# Interface substitutions in a minibinder against an XRE family regulator

The target is an XRE family transcriptional regulator from Lactobacillales.

Target sequence: MEFKDIIKHLRKKNQMTQEDLAKALNISKTTVSSWERGANYPTMDRVILLADYFRVSMNTFFEQVPNSEDTLLLPVLGPILCSSSITAKENICEYRETLKASLPSGNLFYIKVKDDAMAPKIPKGGFVLVKEQSTVKNGDIAAVLLKDTKEVTLKRVRKLDDYILLETVNEEYAPYLINEHNPAQMIGKAVKLEVDL

Starting binder sequence: MENELPVIVRFPNGTEFEATESSLIQLIKIFEKYVKKKKDENAEEQLKILKKGFEEYKKKRREREERERRERRRRR

In silico complex, binder last:
Amino acid sequence: MEFKDIIKHLRKKNQMTQEDLAKALNISKTTVSSWERGANYPTMDRVILLADYFRVSMNTFFEQVPNSEDTLLLPVLGPILCSSSITAKENICEYRETLKASLPSGNLFYIKVKDDAMAPKIPKGGFVLVKEQSTVKNGDIAAVLLKDTKEVTLKRVRKLDDYILLETVNEEYAPYLINEHNPAQMIGKAVKLEVDL
Amino acid sequence: MENELPVIVRFPNGTEFEATESSLIQLIKIFEKYVKKKKDENAEEQLKILKKGFEEYKKKRREREERERRERRRRR
Repeated sequence: MEFKDIIKHLRKKNQMTQEDLAKALNISKTTVSSWERGANYPTMDRVILLADYFRVSMNTFFEQVPNSEDTLLLPVLGPILCSSSITAKENICEYRETLKASLPSGNLFYIKVKDDAMAPKIPKGGFVLVKEQSTVKNGDIAAVLLKDTKEVTLKRVRKLDDYILLETVNEEYAPYLINEHNPAQMIGKAVKLEVDL
Repeated sequence: MENELPVIVRFPNGTEFEATESSLIQLIKIFEKYVKKKKDENAEEQLKILKKGFEEYKKKRREREERERRERRRRR
């Protein structure tokens, strides 16, 4: 099922016009229309916004592929996107076979680690299993959307009163204090690291 | 508490965040350590905002303490 069909289905299921959806998401009707025609795909931040709005898993927008009685093919969210161009089709770079028995409950996806920001704890080239959730605890490693760059990345979360500070293990990377000038959104908790030797 | 004012940090768009003194000091130290090592405009901007909030807090704390000292003297 294509992304355009999923959006249209969810909108109609909720008895909304394209204008209603556009107003709810604070975007133009033309943008919604283009998605439903397949003329454009939403950026990752828009996929997360749609999932949140319709109260569905992000996996609703990504095709899941059953593999066998004992395994699933889980989506691997692909690379931290370049700043100037983002499409929904490029949000899944591959699928990874995973044993069902080893999986926690919930809506799950992988992130492929593309840099050394979380090294040595989480090495470049590793696959991190993420449980989709909107909040995490102090000290957790989370998958986050950095809204200015539209990057999906891993950060250690430090909660300090009203502040949320996103940190990396590698000190060569800048701390990221969540605020209106550094907007970010939690998309899930990192629960498992897998490294192919 | 009367001797522990909240620390208010104001961001350029007018958004305000409330913190304890210890949390703000910790944030300032984290950002200072990073900007000492690397040139990063966003990190320097965030540090500037945090320091401004802390200086405003210290000013308000001094003003409150001075007012309380004057009030105690009058009661005597």

All structures and binding changes described here are computational predictions, not measurements.

## The N-terminal loop and the second strand

The first variant carries P6R, at a binder loop proline that has no stable contact with the target. Against the starting design, P6R likely loses on binding. The variant cannot be placed reliably on the target, so no contacts explain the loss. The starting design remains the current lead.

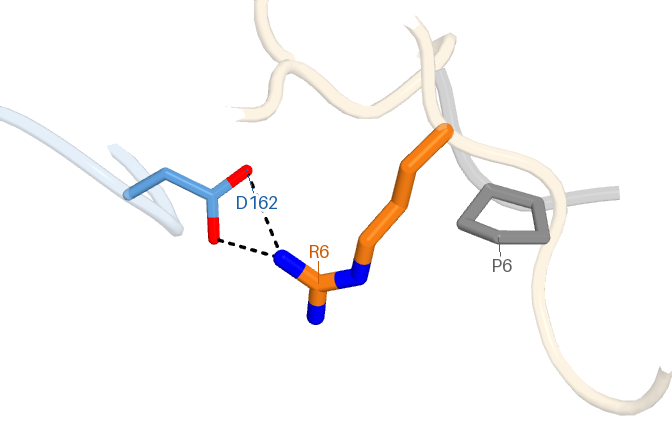
Binder substitution P6R near target D162, with the old side chain in gray, the new one in orange and the target in blue. Only one of the repeated predictions is pictured each time, with dashes for its possible hydrogen bonds; a bond that most other predictions lack is treated as absent in the text.

E18H and L50M are introduced together. Binder E18, in strand 2, makes a backbone hydrogen bond to target D162, while L50, in helix 2, rests against target L177. With both substitutions, binding is predicted to be poorer. The H18 backbone bonds to target Y163 instead, and M50 makes no lasting contact. Binder I30 gains target R158, but V9 loses target Y163 and N13 loses target E180. The lost packing may account for the decline, though the substitutions cannot be judged separately. Neither is kept.

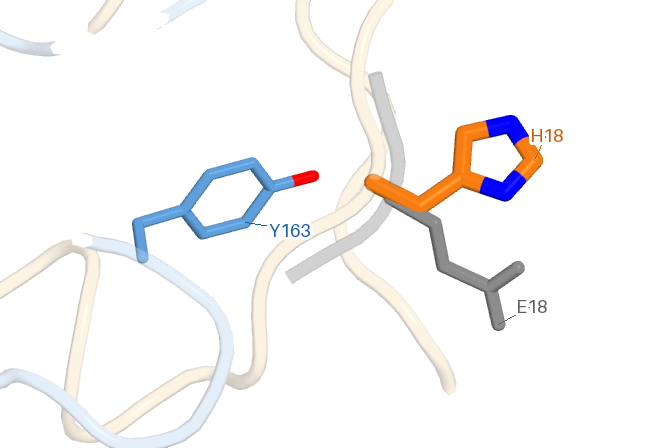
E18H beside target Y163, with the earlier binder superposed on the new pose.

The next variant combines F17Y and D40E. Binder F17 lies against target D162, Y163 and N179, whereas the loop residue D40 only grazes target A174. Placed in the current lead, the pair shifts predicted binding unfavorably and is dropped. No dependable bound arrangement emerges. An added hydroxyl might be hard to accommodate where the phenyl ring sits, but D40E could also contribute.

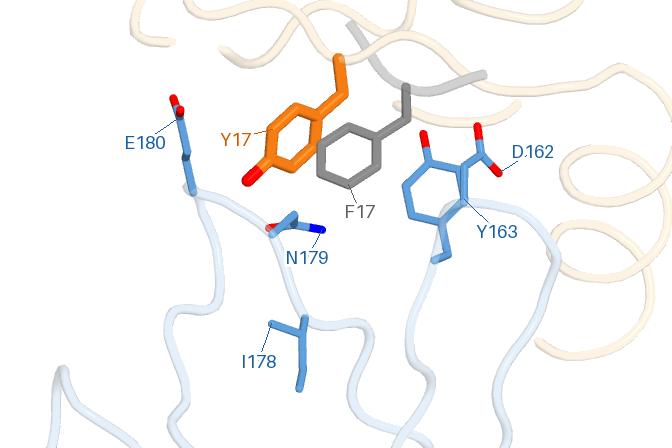
F17Y among target D162, Y163, I178, N179 and E180.

## The helices and the loop preceding them

N42I and Q46E alter two amide side chains in binder helix 2, where N42 hydrogen-bonds to target N182 and Q46 to target N179. Computed affinity following these substitutions turns out lower, and the current lead stands. The variant's position on the target is uncertain. Neither new side chain normally donates a hydrogen bond, and glutamate brings negative charge toward an acidic surface, so either change could be responsible.

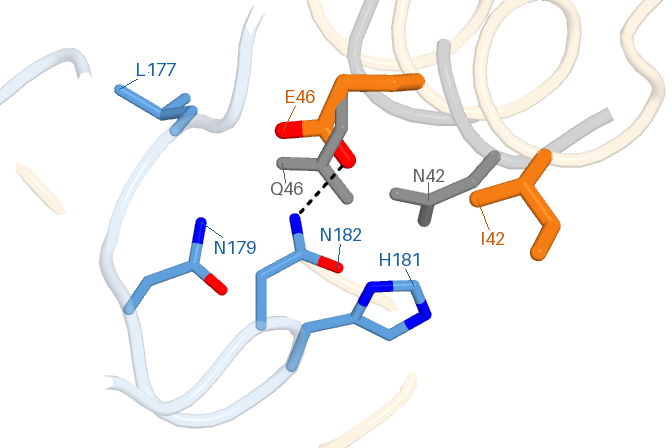
N42I and Q46E with target L177, N179, H181 and N182.

Y34T replaces a tyrosine in binder helix 1 that lies across target Y173, A174 and P175. Compared with the current lead, Y34T likely loses on binding. Threonine reaches the same residues, but presumably covers them less fully than an aromatic ring, and its β-branched side chain is less suited to a helix. Elsewhere, binder F17 trades target N179 for L177, and V9 and N13 lose packing against target Y163 and E180, respectively. Tyrosine is retained.

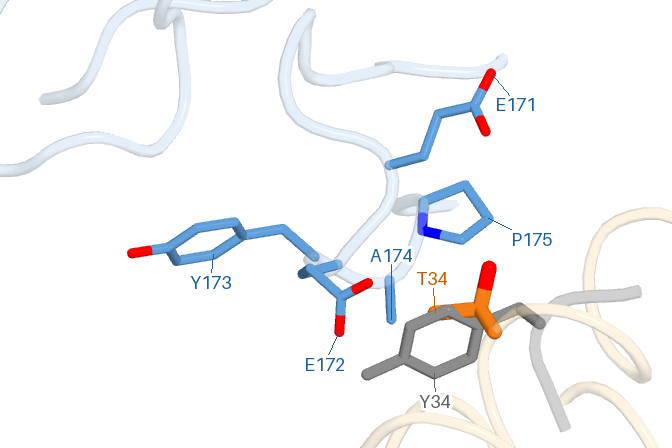
Y34T against the target loop from E171 to P175.

T20S removes a methyl group in the binder loop between strand 2 and helix 1. T20 touches target D161 and hydrogen-bonds to it through both backbone and side chain. If T20S is made, binding is likely to be better. Serine preserves the hydrogen bonding and gives up only the packing, which suggests that the hydroxyl is the useful group and that the methyl is unhelpful beside a carboxylate. This variant becomes the current lead.

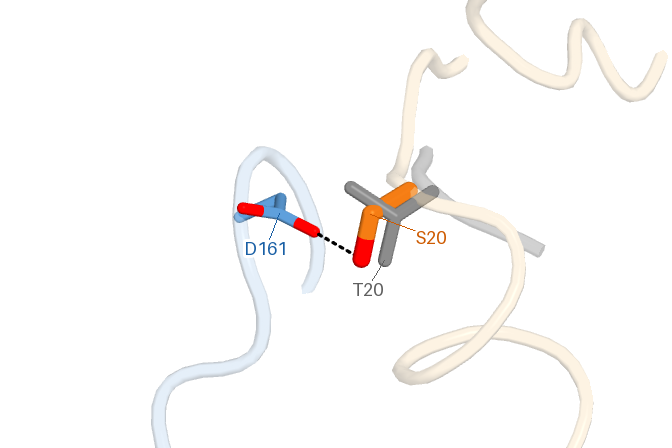
T20S next to target D161.

I30S puts a small polar residue into binder helix 1, where isoleucine contacts target L165 and P175. In the current lead, it shifts modelled binding favorably. S30 still touches target P175 and now hydrogen-bonds to target E167. The binder also repositions: its E16 and E18 form backbone hydrogen bonds to target Y163, and its F17 reaches target L177. Meanwhile, binder F11 leaves target Y163 and N179, and N13 no longer presses against target E180. The gain may come from the new polar partner, the altered seating, or both. I30S is carried forward with T20S.

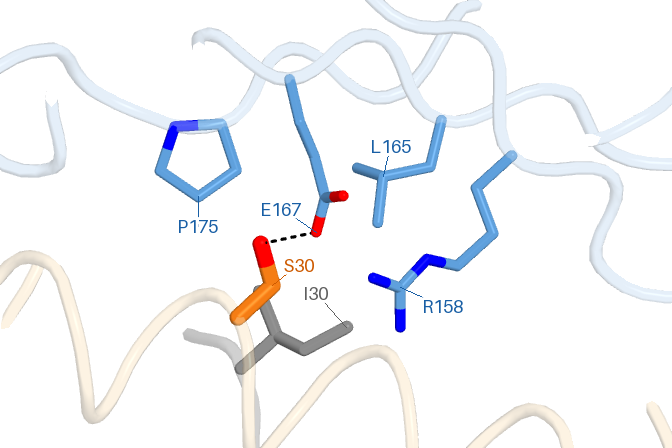
I30S with target R158, L165, E167 and P175.

## The flanks of the interface

P6R is now paired with A43Y in binder helix 2. Neither P6 nor A43 has a persistent contact with the target. Predicted affinity following the pair turns out higher. R6 lies against target D161 and forms salt bridges with D161 and D162, while Y43 covers target A174 and P175 and hydrogen-bonds to the P175 backbone. Binder N13 gains a backbone hydrogen bond to target H181, and K38 gains contact with target E172. On the other hand, binder E16 and E18 lose their bonds to target Y163, A19 leaves target D161, and E4 brings a like charge near that aspartate.

Both new side chains plausibly extend the interface, and neither can take sole credit. Since P6R alone fares worse in the starting design, any benefit from arginine seems to depend on the other substitutions. Both enter the current lead.

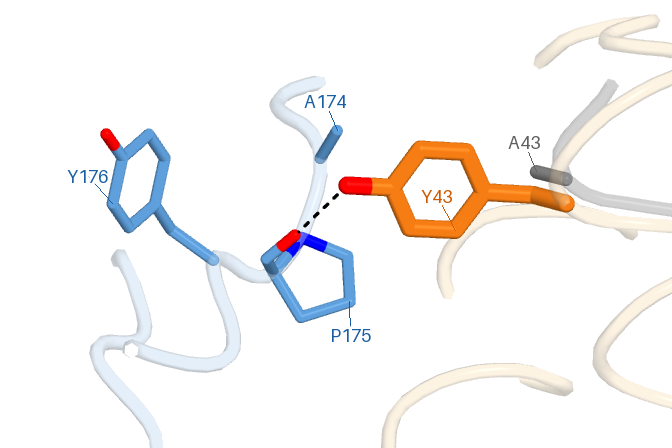
A43Y beside target A174, P175 and Y176.

## The second strand and the start of the first helix

F17M exchanges the strand 2 ring that contacts target Y163 and L177 for a flexible thioether. Against the current lead, F17M likely ties on binding. M17 holds only target Y163, but binder F11 takes up target L177 and the E18 backbone bonds to target Y163. These neighbors may compensate for the missing ring. The substitution is not adopted.

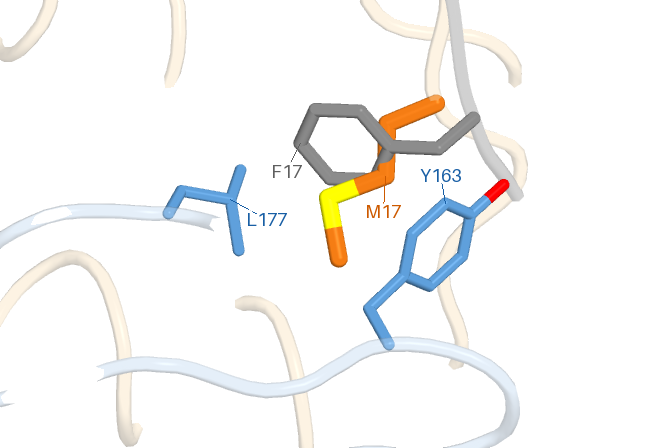
F17M with target Y163 and L177.

S23D changes a serine in binder helix 1 that hydrogen-bonds to target D161. With aspartate here, binding is expected to be comparable. D23 touches target D161 and hydrogen-bonds to the backbone of D161 and D162, but sits close to their negative charges. Binder E18 gains a backbone bond to target Y163, while target D161 loses its packing and salt bridge with binder R6 and its backbone bond with binder S20. Gains and losses appear to cancel, and serine stays.

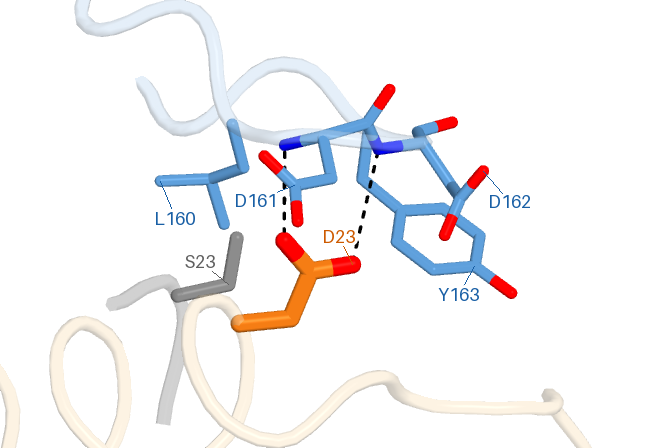
S23D at the target segment from L160 to Y163.

E18F replaces a binder glutamate that, in the current lead, only brushes target D161 and Y163. The substitution leaves predicted binding about where it was. F18 makes a backbone hydrogen bond to target Y163, and binder S23 gains a bond to the backbone of target D161. The ring itself finds no partner, which may explain the small effect. E18 is retained.

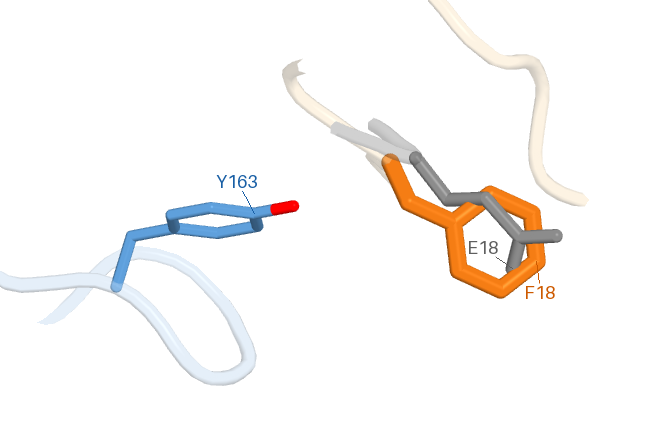
E18F alongside target Y163.

T15A shortens a residue of binder strand 2 that rests against target N179. Computed affinity after T15A is essentially unchanged. Alanine keeps that contact, suggesting that the threonine hydroxyl is dispensable in this pose. Hydrogen bonds appear from binder E18, S23 and Q26 to target Y163, D161 and R158, respectively, without a net benefit. The current lead stands.

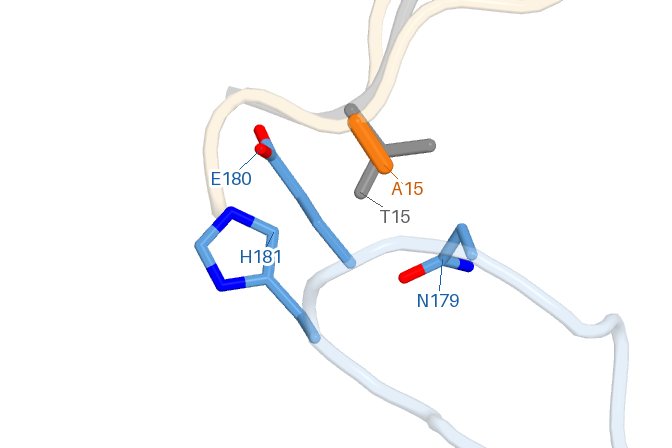
T15A near target N179, E180 and H181.

F17M and E18F are next combined, replacing the binder ring that meets target Y163 and L177 and the glutamate at the fringe of target D161 and Y163. Relative to the current lead, the pair likely ties on binding. The contacts echo those of the single variants: M17 touches target Y163, F18 bonds to it through the backbone, and binder F11 covers target L177. There is no sign that the substitutions reinforce each other, and neither is kept.

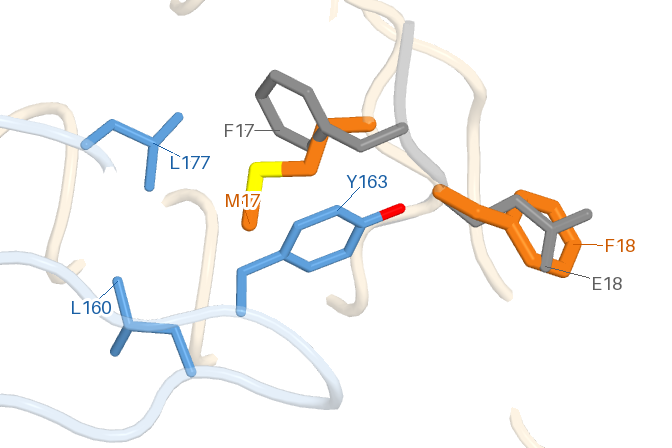
F17M and E18F with target L160, Y163 and L177.

Another variant joins E18F, at the same lightly engaged strand position, with S23D, at the binder serine that bonds to target D161. If both are made, binding is likely to be comparable. F18 again forms a backbone bond to target Y163, and binder F17 gains target N179. D23 contacts target L160 and D161 and bonds to the backbone of D161 and D162. Charge repulsion, together with the same losses at binder R6 and S20 seen with S23D alone, probably offsets these additions. The pair is set aside.

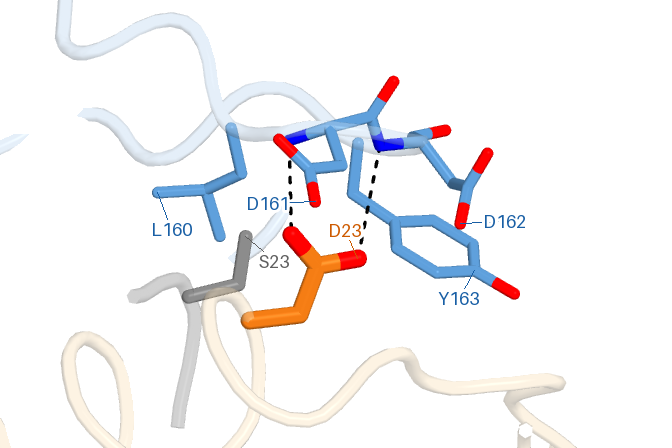
S23D in the paired variant, with target L160, D161, D162 and Y163.

L27Q introduces an amide into binder helix 1, where leucine nestles against target L160 and L165. Placed in the current lead, it shifts predicted binding very unfavorably. The complex cannot be modelled with confidence, so the glutamine's contacts are unknown. A likely cause is that a polar side chain disrupts the leucine cluster and is costly to bury without a hydrogen-bonding partner. Leucine is retained.

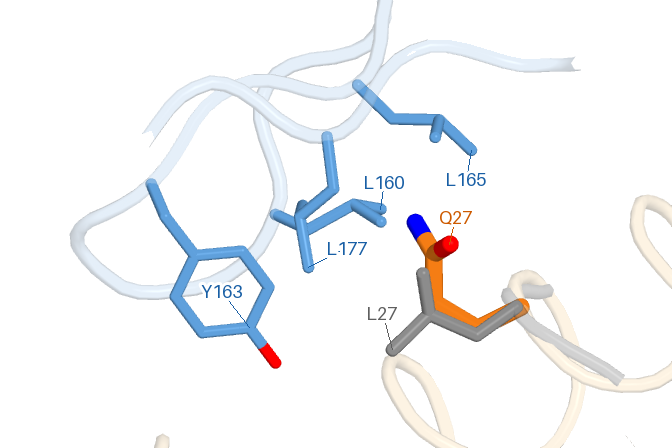
L27Q superposed on the earlier design's pose, with target L160, Y163, L165 and L177.

## The interface as a whole

The best design carries P6R, T20S, I30S and A43Y. It is predicted to bind far better than the starting design, and its interface is modelled with confidence.

Final binder sequence: MENELRVIVRFPNGTEFEASESSLIQLIKSFEKYVKKKKDENYEEQLKILKKGFEEYKKKRREREERERRERRRRR

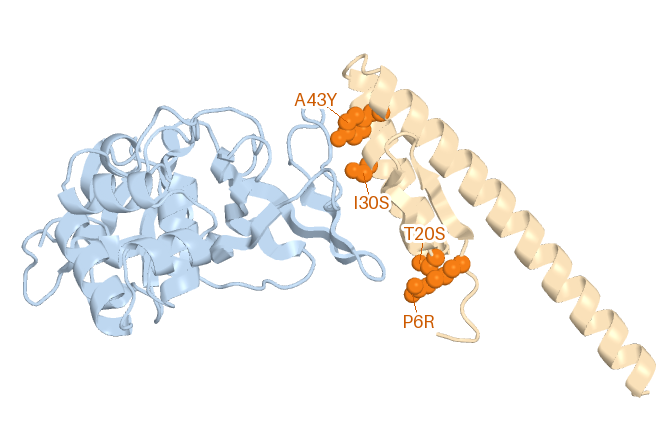
The final complex, with the target in pale blue, the binder in pale orange and side chains that differ from the start as orange spheres.

The predictions favor a binder that presents nonpolar surface from helix 1: leucine at position 27 against target L160 and L165, and a large aromatic residue at 34 across target E172 to P175. Small hydroxyl side chains suit the nearby carboxylates, with binder S20 and S23 at target D161 and binder S30 at target E167. In that setting, arginine at binder position 6 and tyrosine at 43 are favored as a pair, reaching the target's acidic D161–D162 loop and its A174–P175 segment, respectively.

Binder strand 2 appears more tolerant. Position 17 accepts phenylalanine or methionine against target Y163, while alanine at 15 and phenylalanine at 18 make little predicted difference. Aspartate at 23 likewise exchanges contacts without a net gain. The predictions argue most strongly against polar glutamine at 27, and also against shrinking 34 to threonine or adding R6 alone to the starting design. E18H with L50M, F17Y with D40E, and N42I with Q46E are disfavored as pairs in the starting design, with the responsible member unresolved in each.